The target is a VOC family protein from Staphylococcus. Its binding site is a patch of strands, bordered by a short helix and by loops rich in proline and other nonpolar residues.

Target sequence: MKFSPYLQLNGDTKEAIEFYENVFGARKLGVMTFGDIPTSPDFPLPPNVDHLVAHASIEIDGSTIMLADTFPGQPSEEGNLVIICITLDDKEQAHEIFEALAEDGQVEMPIAETSFSPAFGVVKDKFGVRFQIYTELNE

Starting minibinder, 91 residues: SKKERKKSKKIAKRLKKFLKKNKKFFTKKEIKAYSKVFKKIAKSKDPEEAQLLYLLGGVLDIDDVEDEYKAAVIHHLGRYMISLYKKNHGL

All substitutions are in the binder, and each variant is made from and compared with the working design, the best so far. However plausible, the structures and binding effects are computed, not measured.

## Positions 4, 58 and 76

Would arginine in place of Glu4, leucine in place of Gly58 and methionine in place of His76 give a better binder? No, a far worse one is predicted. No reliable complex emerges, so the cause is uncertain, though methionine cannot replace His76's hydrogen bonds to target Gln8 and the Asp69 backbone.

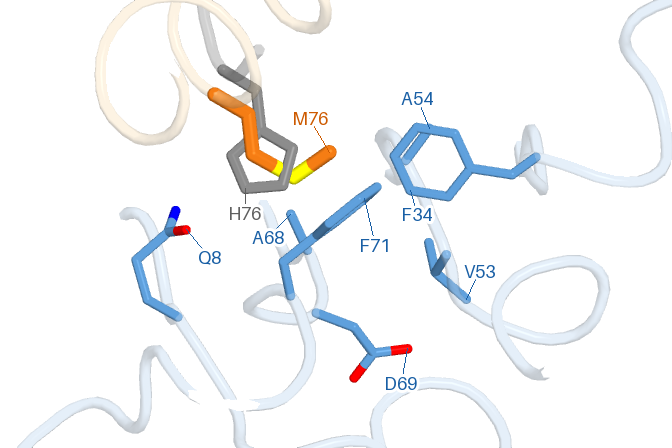
Methionine (orange) in place of His76 (gray), with target residues including Gln8, Ala68 and Asp69 in blue. Dashes in these pictures mark polar contacts in a single prediction; the description keeps to bonds found in a majority of the models.

## Positions 50, 62 and 69

What do leucine in place of Ala50, methionine in place of Ile62 and leucine in place of Tyr69 do to affinity? They raise predicted affinity greatly, and all three carry forward. Leu50 offers target Phe43 a larger nonpolar surface, while flexible Met62, in a binder loop, adds target Asp36 to its contacts. Leu69 trades a hydrogen bond to the target's Gly30 backbone for packing against its Met32. Better nonpolar fit may explain the gain, but no substitution earns individual credit.

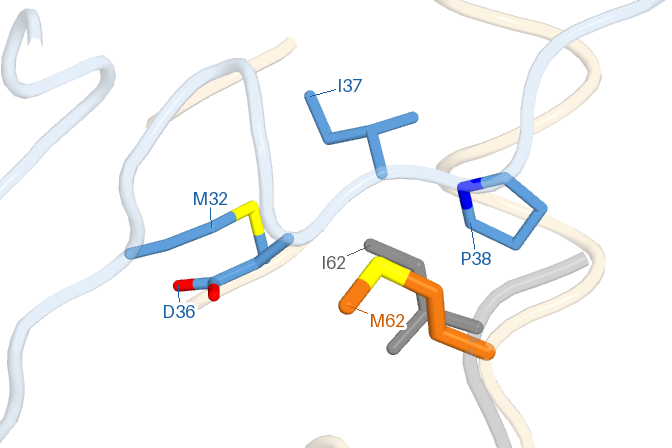
Methionine in place of Ile62, beside target Met32, Asp36, Ile37 and Pro38.

## Position 72

Is glycine in place of Ala72 likely to hurt the interaction? No, it is predicted to help, and it joins the working design. Alanine, in helix 4, rests against target His55, which glycine only grazes. Binder Val59 now reaches target Met32 and binder Leu69 reaches target Gly30, suggesting that removing the methyl group lets the binder settle closer.

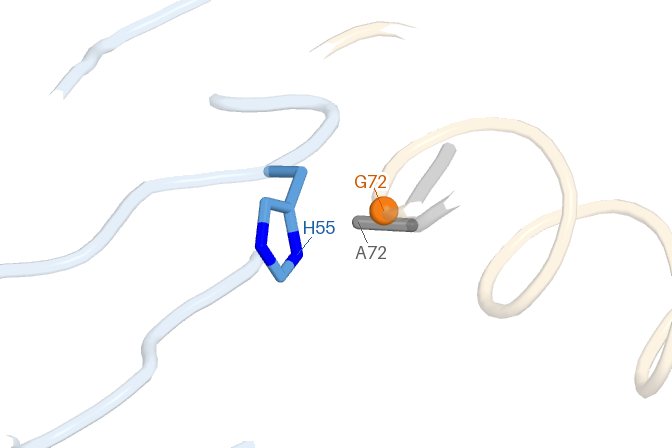
Glycine in place of Ala72, beside target His55.

## Position 73

Would arginine in place of Val73 be expected to raise or lower binding? Lower it, by a wide margin. Valine nestles against target Met32 and Ala54, whereas arginine yields no dependable pose. This nonpolar spot probably cannot house a long, charged side chain.

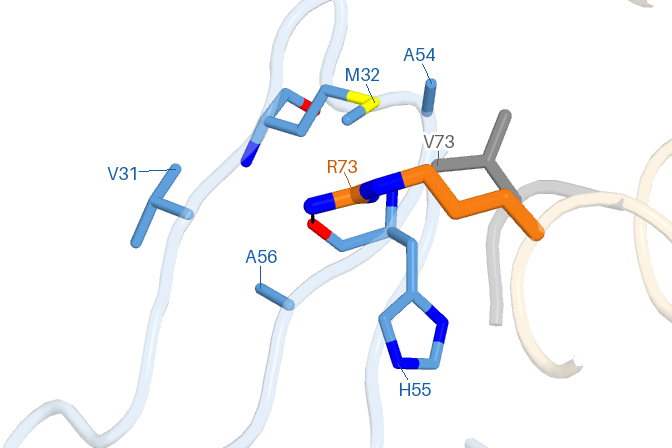
Arginine in place of Val73, near target Met32, Ala54 and His55.

## Positions 69, 72 and 79

Would glycine in place of Leu69, aspartate in place of Gly72 and valine in place of Arg79 make a better binder? No, the prediction is much worse. Gly69 gives up leucine's packing across the target's strands, and Val79 loses a marginal contact. Asp72 hydrogen-bonds to target His55, apparently without compensating.

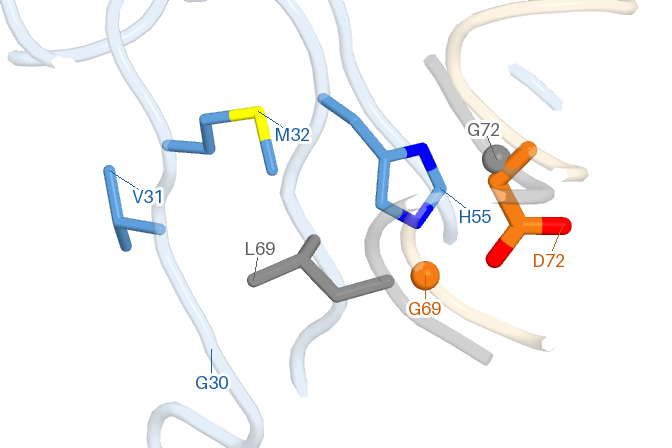
Glycine in place of Leu69 and aspartate in place of Gly72, near target Gly30, Met32 and His55.

## Position 7

What does arginine in place of Lys7 do to affinity? Nothing meaningful; predicted affinity holds steady, and lysine stays. Arginine forms a salt bridge with target Asp42 where lysine has no lasting contact. Such pairs often add little when water competes for both charges.

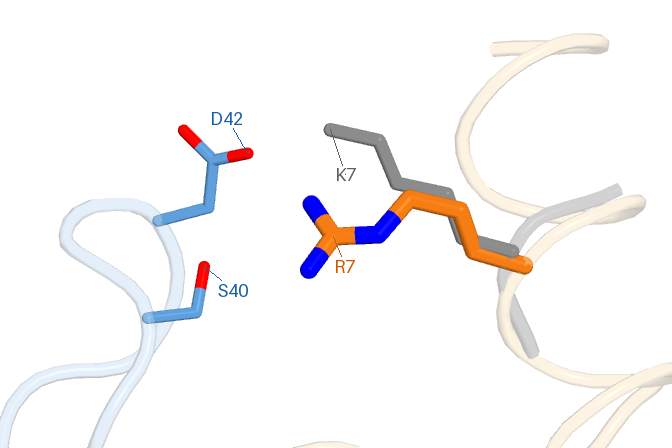
Arginine in place of Lys7, near target Ser40 and Asp42.

## Positions 54, 69 and 77

Are aspartate in place of Tyr54, phenylalanine in place of Leu69 and lysine in place of Leu77 likely to hurt? Yes, modelled binding suffers badly. Phe69 keeps leucine's partners, but Lys77 leaves target Phe34 for Ala54, and Asp54 sets a charge against target Phe43. Placing charges on nonpolar surfaces is a likely cost.

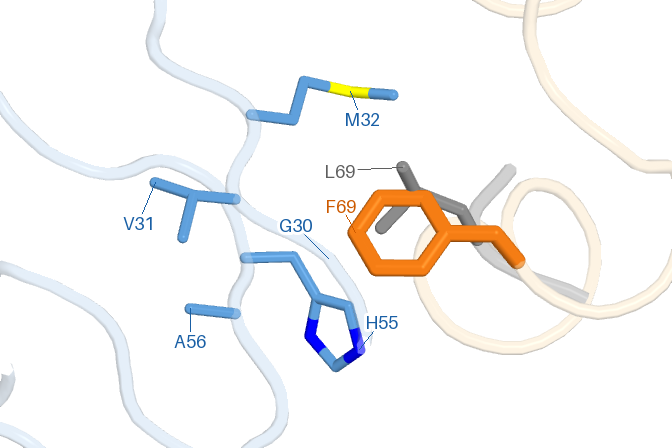
Phenylalanine in place of Leu69, beside target Gly30, Val31, Met32 and His55.

## Positions 50, 51 and 69

Would phenylalanine in place of Leu50, aspartate in place of Gln51 and methionine in place of Leu69 raise or lower binding? A steep drop is predicted. Met69 retains leucine's contacts, but Phe50 and Asp51 only skim target Phe43, and the hydrogen bond to the target's Pro44 backbone disappears. Helix 3 seems to lose its hold on this loop.

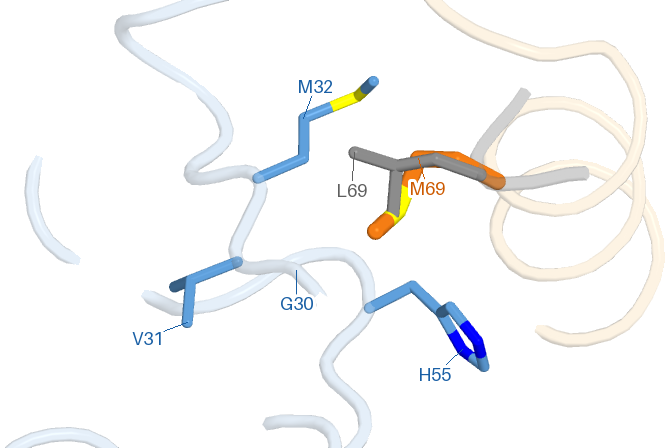
Methionine in place of Leu69, beside target Gly30, Val31, Met32 and His55.

## Positions 51, 54 and 72

Would tyrosine in place of Gln51, serine in place of Tyr54 and threonine in place of Gly72 improve the binder? No, it is predicted to be worse. Tyr51 lies along the target loop without glutamine's backbone hydrogen bond, and Ser54 no longer reaches target Ser40. Thr72 touches target Tyr6 and His55 but may prop the binder away, since contacts elsewhere lapse.

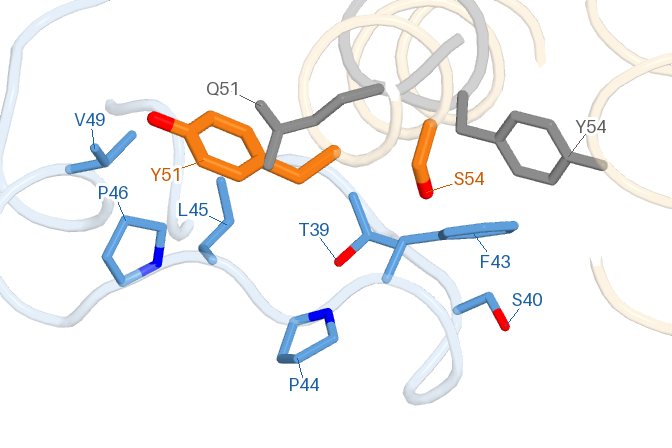
Tyrosine in place of Gln51 and serine in place of Tyr54, near target Ser40, Phe43 and Pro44.

## Positions 51, 72 and 73

What do valine in place of Gln51, threonine in place of Gly72 and phenylalanine in place of Val73 do to affinity? They lower computed affinity sharply. Valine's side chain cannot hydrogen-bond to target Pro44. Thr72 meets target Tyr6 and Phe73 meets target Ile37, while binder positions 59, 65 and 73 all lose target Met32, suggesting crowding.

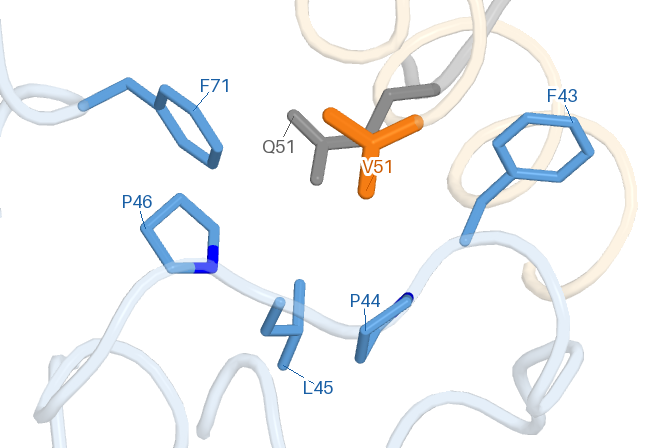
Valine in place of Gln51, near target Phe43, Pro44 and Leu45.

## Positions 50, 59 and 77

Are tyrosine in place of Leu50, glutamate in place of Val59 and tyrosine in place of Leu77 likely to hurt? Yes, severely, according to the prediction. Without a trustworthy pose, the new contacts are unknown. A charge where Val59 meets target Met32 and Ile37, or bulk where Leu77 meets target Phe34, could be responsible.

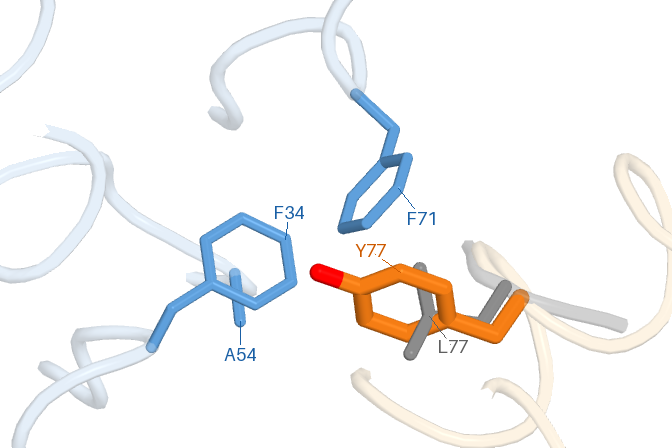
Tyrosine in place of Leu77, overlaid on the working design's pose near target Phe34, Ala54 and Phe71.

## Positions 52, 54 and 73

Would methionine in place of Leu52, phenylalanine in place of Tyr54 and leucine in place of Val73 raise or lower binding? They are expected to lower it greatly. All three positions keep their partners, so their own contacts do not explain the fall. Binder Val59, Met62 and Leu69 each lose contact with part of the site, perhaps displaced by the larger Leu73.

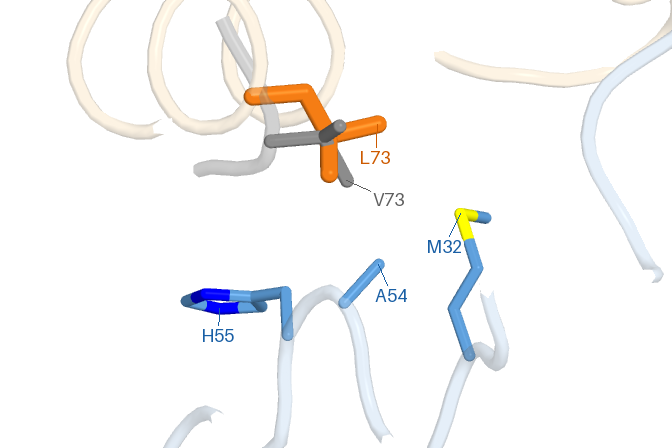
Leucine in place of Val73, beside target Met32, Ala54 and His55.

## Positions 4, 69 and 72

Would glutamine in place of Glu4, tyrosine in place of Leu69 and asparagine in place of Gly72 give a better binder? No, a worse one is predicted. Gln4 removes a like charge near target Asp42, and Tyr69 and Asn72 hydrogen-bond to the target's Gly30 backbone and His55, respectively. Yet binder positions 59 and 69 part from target Met32, and that packing may matter more.

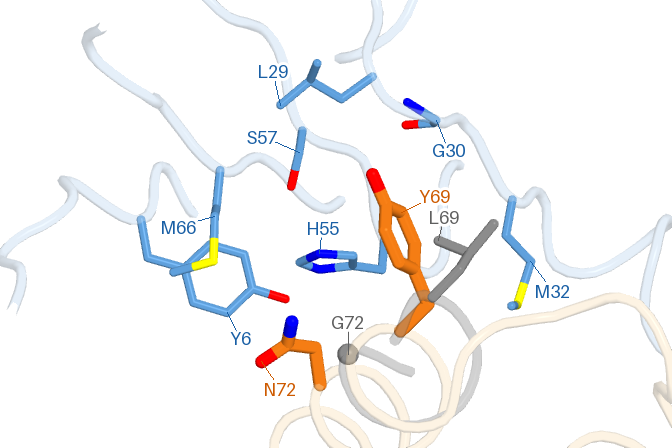
Tyrosine in place of Leu69 and asparagine in place of Gly72, near target Gly30, Met32 and His55.

## Positions 54, 62 and 80

What do leucine in place of Tyr54, isoleucine in place of Met62 and leucine in place of Tyr80 do to affinity? They lower it in the model. Each shorter side chain covers less of the target, plausibly explaining the decline: Leu54 loses target Ser40, Ile62 loses target Asp36 and Ile37, and Leu80 loses target Phe71.

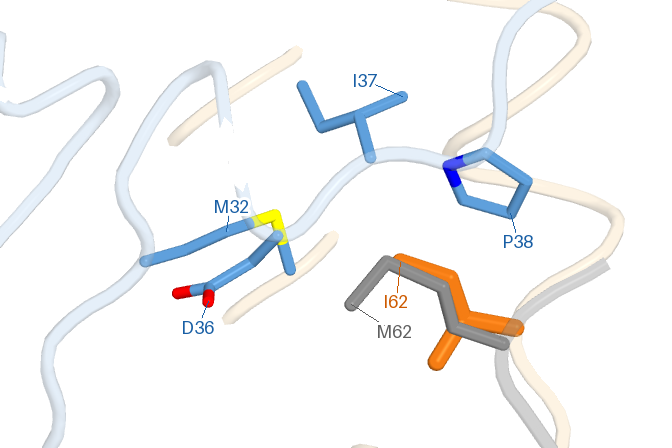
Isoleucine in place of Met62, near target Met32, Asp36, Ile37 and Pro38.

## Positions 51, 69 and 77

Are isoleucine in place of Gln51, valine in place of Leu69 and tryptophan in place of Leu77 likely to hurt? Yes, a large loss is predicted. Ile51 forfeits the hydrogen bond to target Pro44, and Val69 scarcely reaches the strands. Trp77 bonds to the target's Ala54 backbone but may dislodge binder His76, which loses its bond to target Asp69.

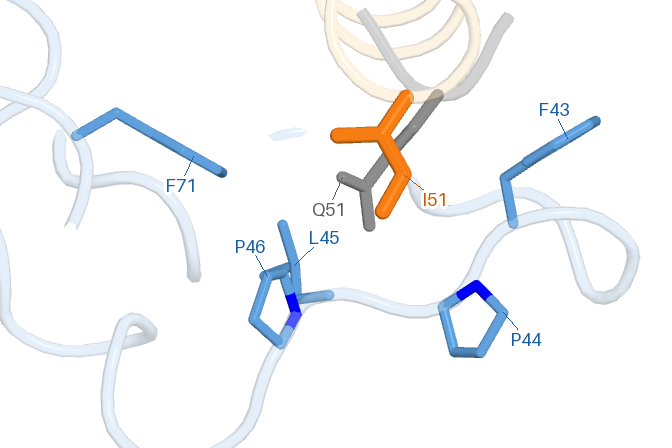
Isoleucine in place of Gln51, near target Phe43, Pro44 and Pro46.

## Position 80

Would glycine in place of Tyr80 raise or lower binding? Neither; predicted binding is about the same, and tyrosine stays. Its ring lies against target Phe71 and Gln74, while glycine merely brushes the latter, so this packing appears dispensable.

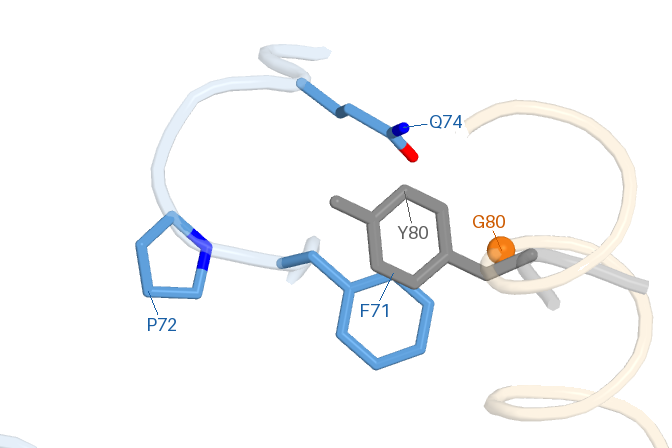
Glycine in place of Tyr80, near target Phe71, Pro72 and Gln74.

## Position 54

Would tryptophan in place of Tyr54 give a better binder? No, an equivalent one is predicted, leaving the working design unchanged. Both rings rest against target Ser40 and Phe43, and seem to serve equally well.

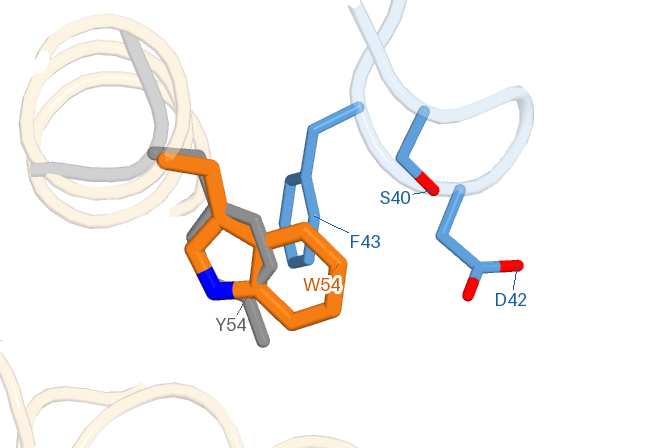
Tryptophan in place of Tyr54, beside target Ser40, Asp42 and Phe43.

## Positions 51, 54 and 59

What do arginine in place of Gln51, tryptophan in place of Tyr54 and leucine in place of Val59 do to affinity? They raise predicted affinity, and all three carry forward. Arg51 keeps the hydrogen bond to the target's Pro44 backbone and adds packing against its Pro46. Leu59 brings more nonpolar bulk to target Met32 and Ile37. Trp54 keeps tyrosine's partners and is neutral alone, so the gain probably comes from the other substitutions or the combination.

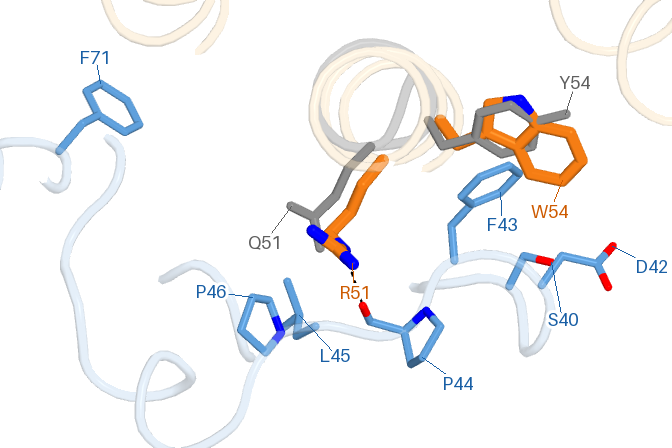
Arginine in place of Gln51 and tryptophan in place of Tyr54, near target Ser40, Phe43, Pro44 and Pro46.

## Positions 69, 73 and 77

Are methionine in place of Leu69, tyrosine in place of Val73 and methionine in place of Leu77 likely to hurt? Yes, computed binding is far worse. No convincing complex forms, so the reason is uncertain, but tyrosine may overfill valine's space against target Met32 and Ala54.

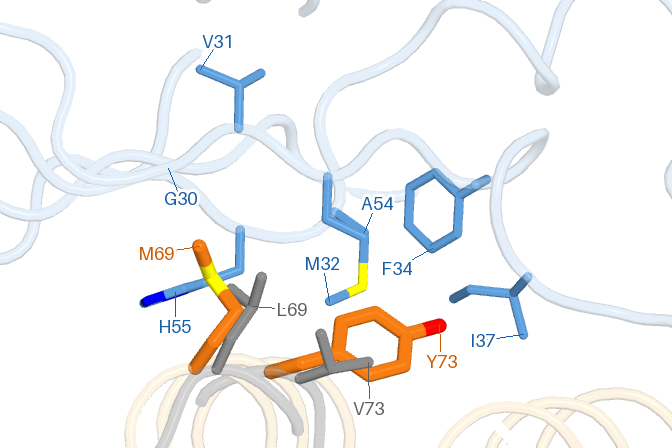
Tyrosine in place of Val73 and methionine in place of Leu69, near target Met32, Ala54 and His55.

## The design and its interface

Which design comes out best? The one carrying Leu50, Arg51, Trp54, Leu59, Met62, Leu69 and Gly72, which is predicted to bind far better than the start.

Final sequence: SKKERKKSKKIAKRLKKFLKKNKKFFTKKEIKAYSKVFKKIAKSKDPEELRLLWLLGGLLDMDDVEDELKAGVIHHLGRYMISLYKKNHGL

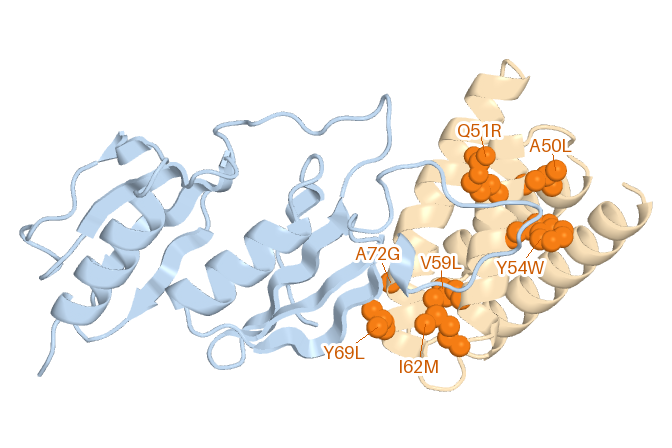
The final complex, with the target pale blue, the binder pale orange and side chains that differ from the start as orange spheres.

What does this target want from a binder? The predictions favor nonpolar coverage of its Met32, Phe34 and Ile37, supplied by binder Leu55, Leu59, Met62, Val65, Leu69 and Leu77. Against the strands they favor compact binder residues, Gly72 and Val73, with neighboring His76 hydrogen-bonding to the target's Asp69 backbone. Along the target's Phe43 loop they favor leucine at binder position 50, tyrosine or tryptophan at 54, and a long hydrogen-bond donor at 51.

Although much of the evidence comes from combined substitutions, the predictions argue against enlarging binder positions 72 or 73, putting charges at 54, 59 or 77, and trading nonpolar packing for extra hydrogen bonds.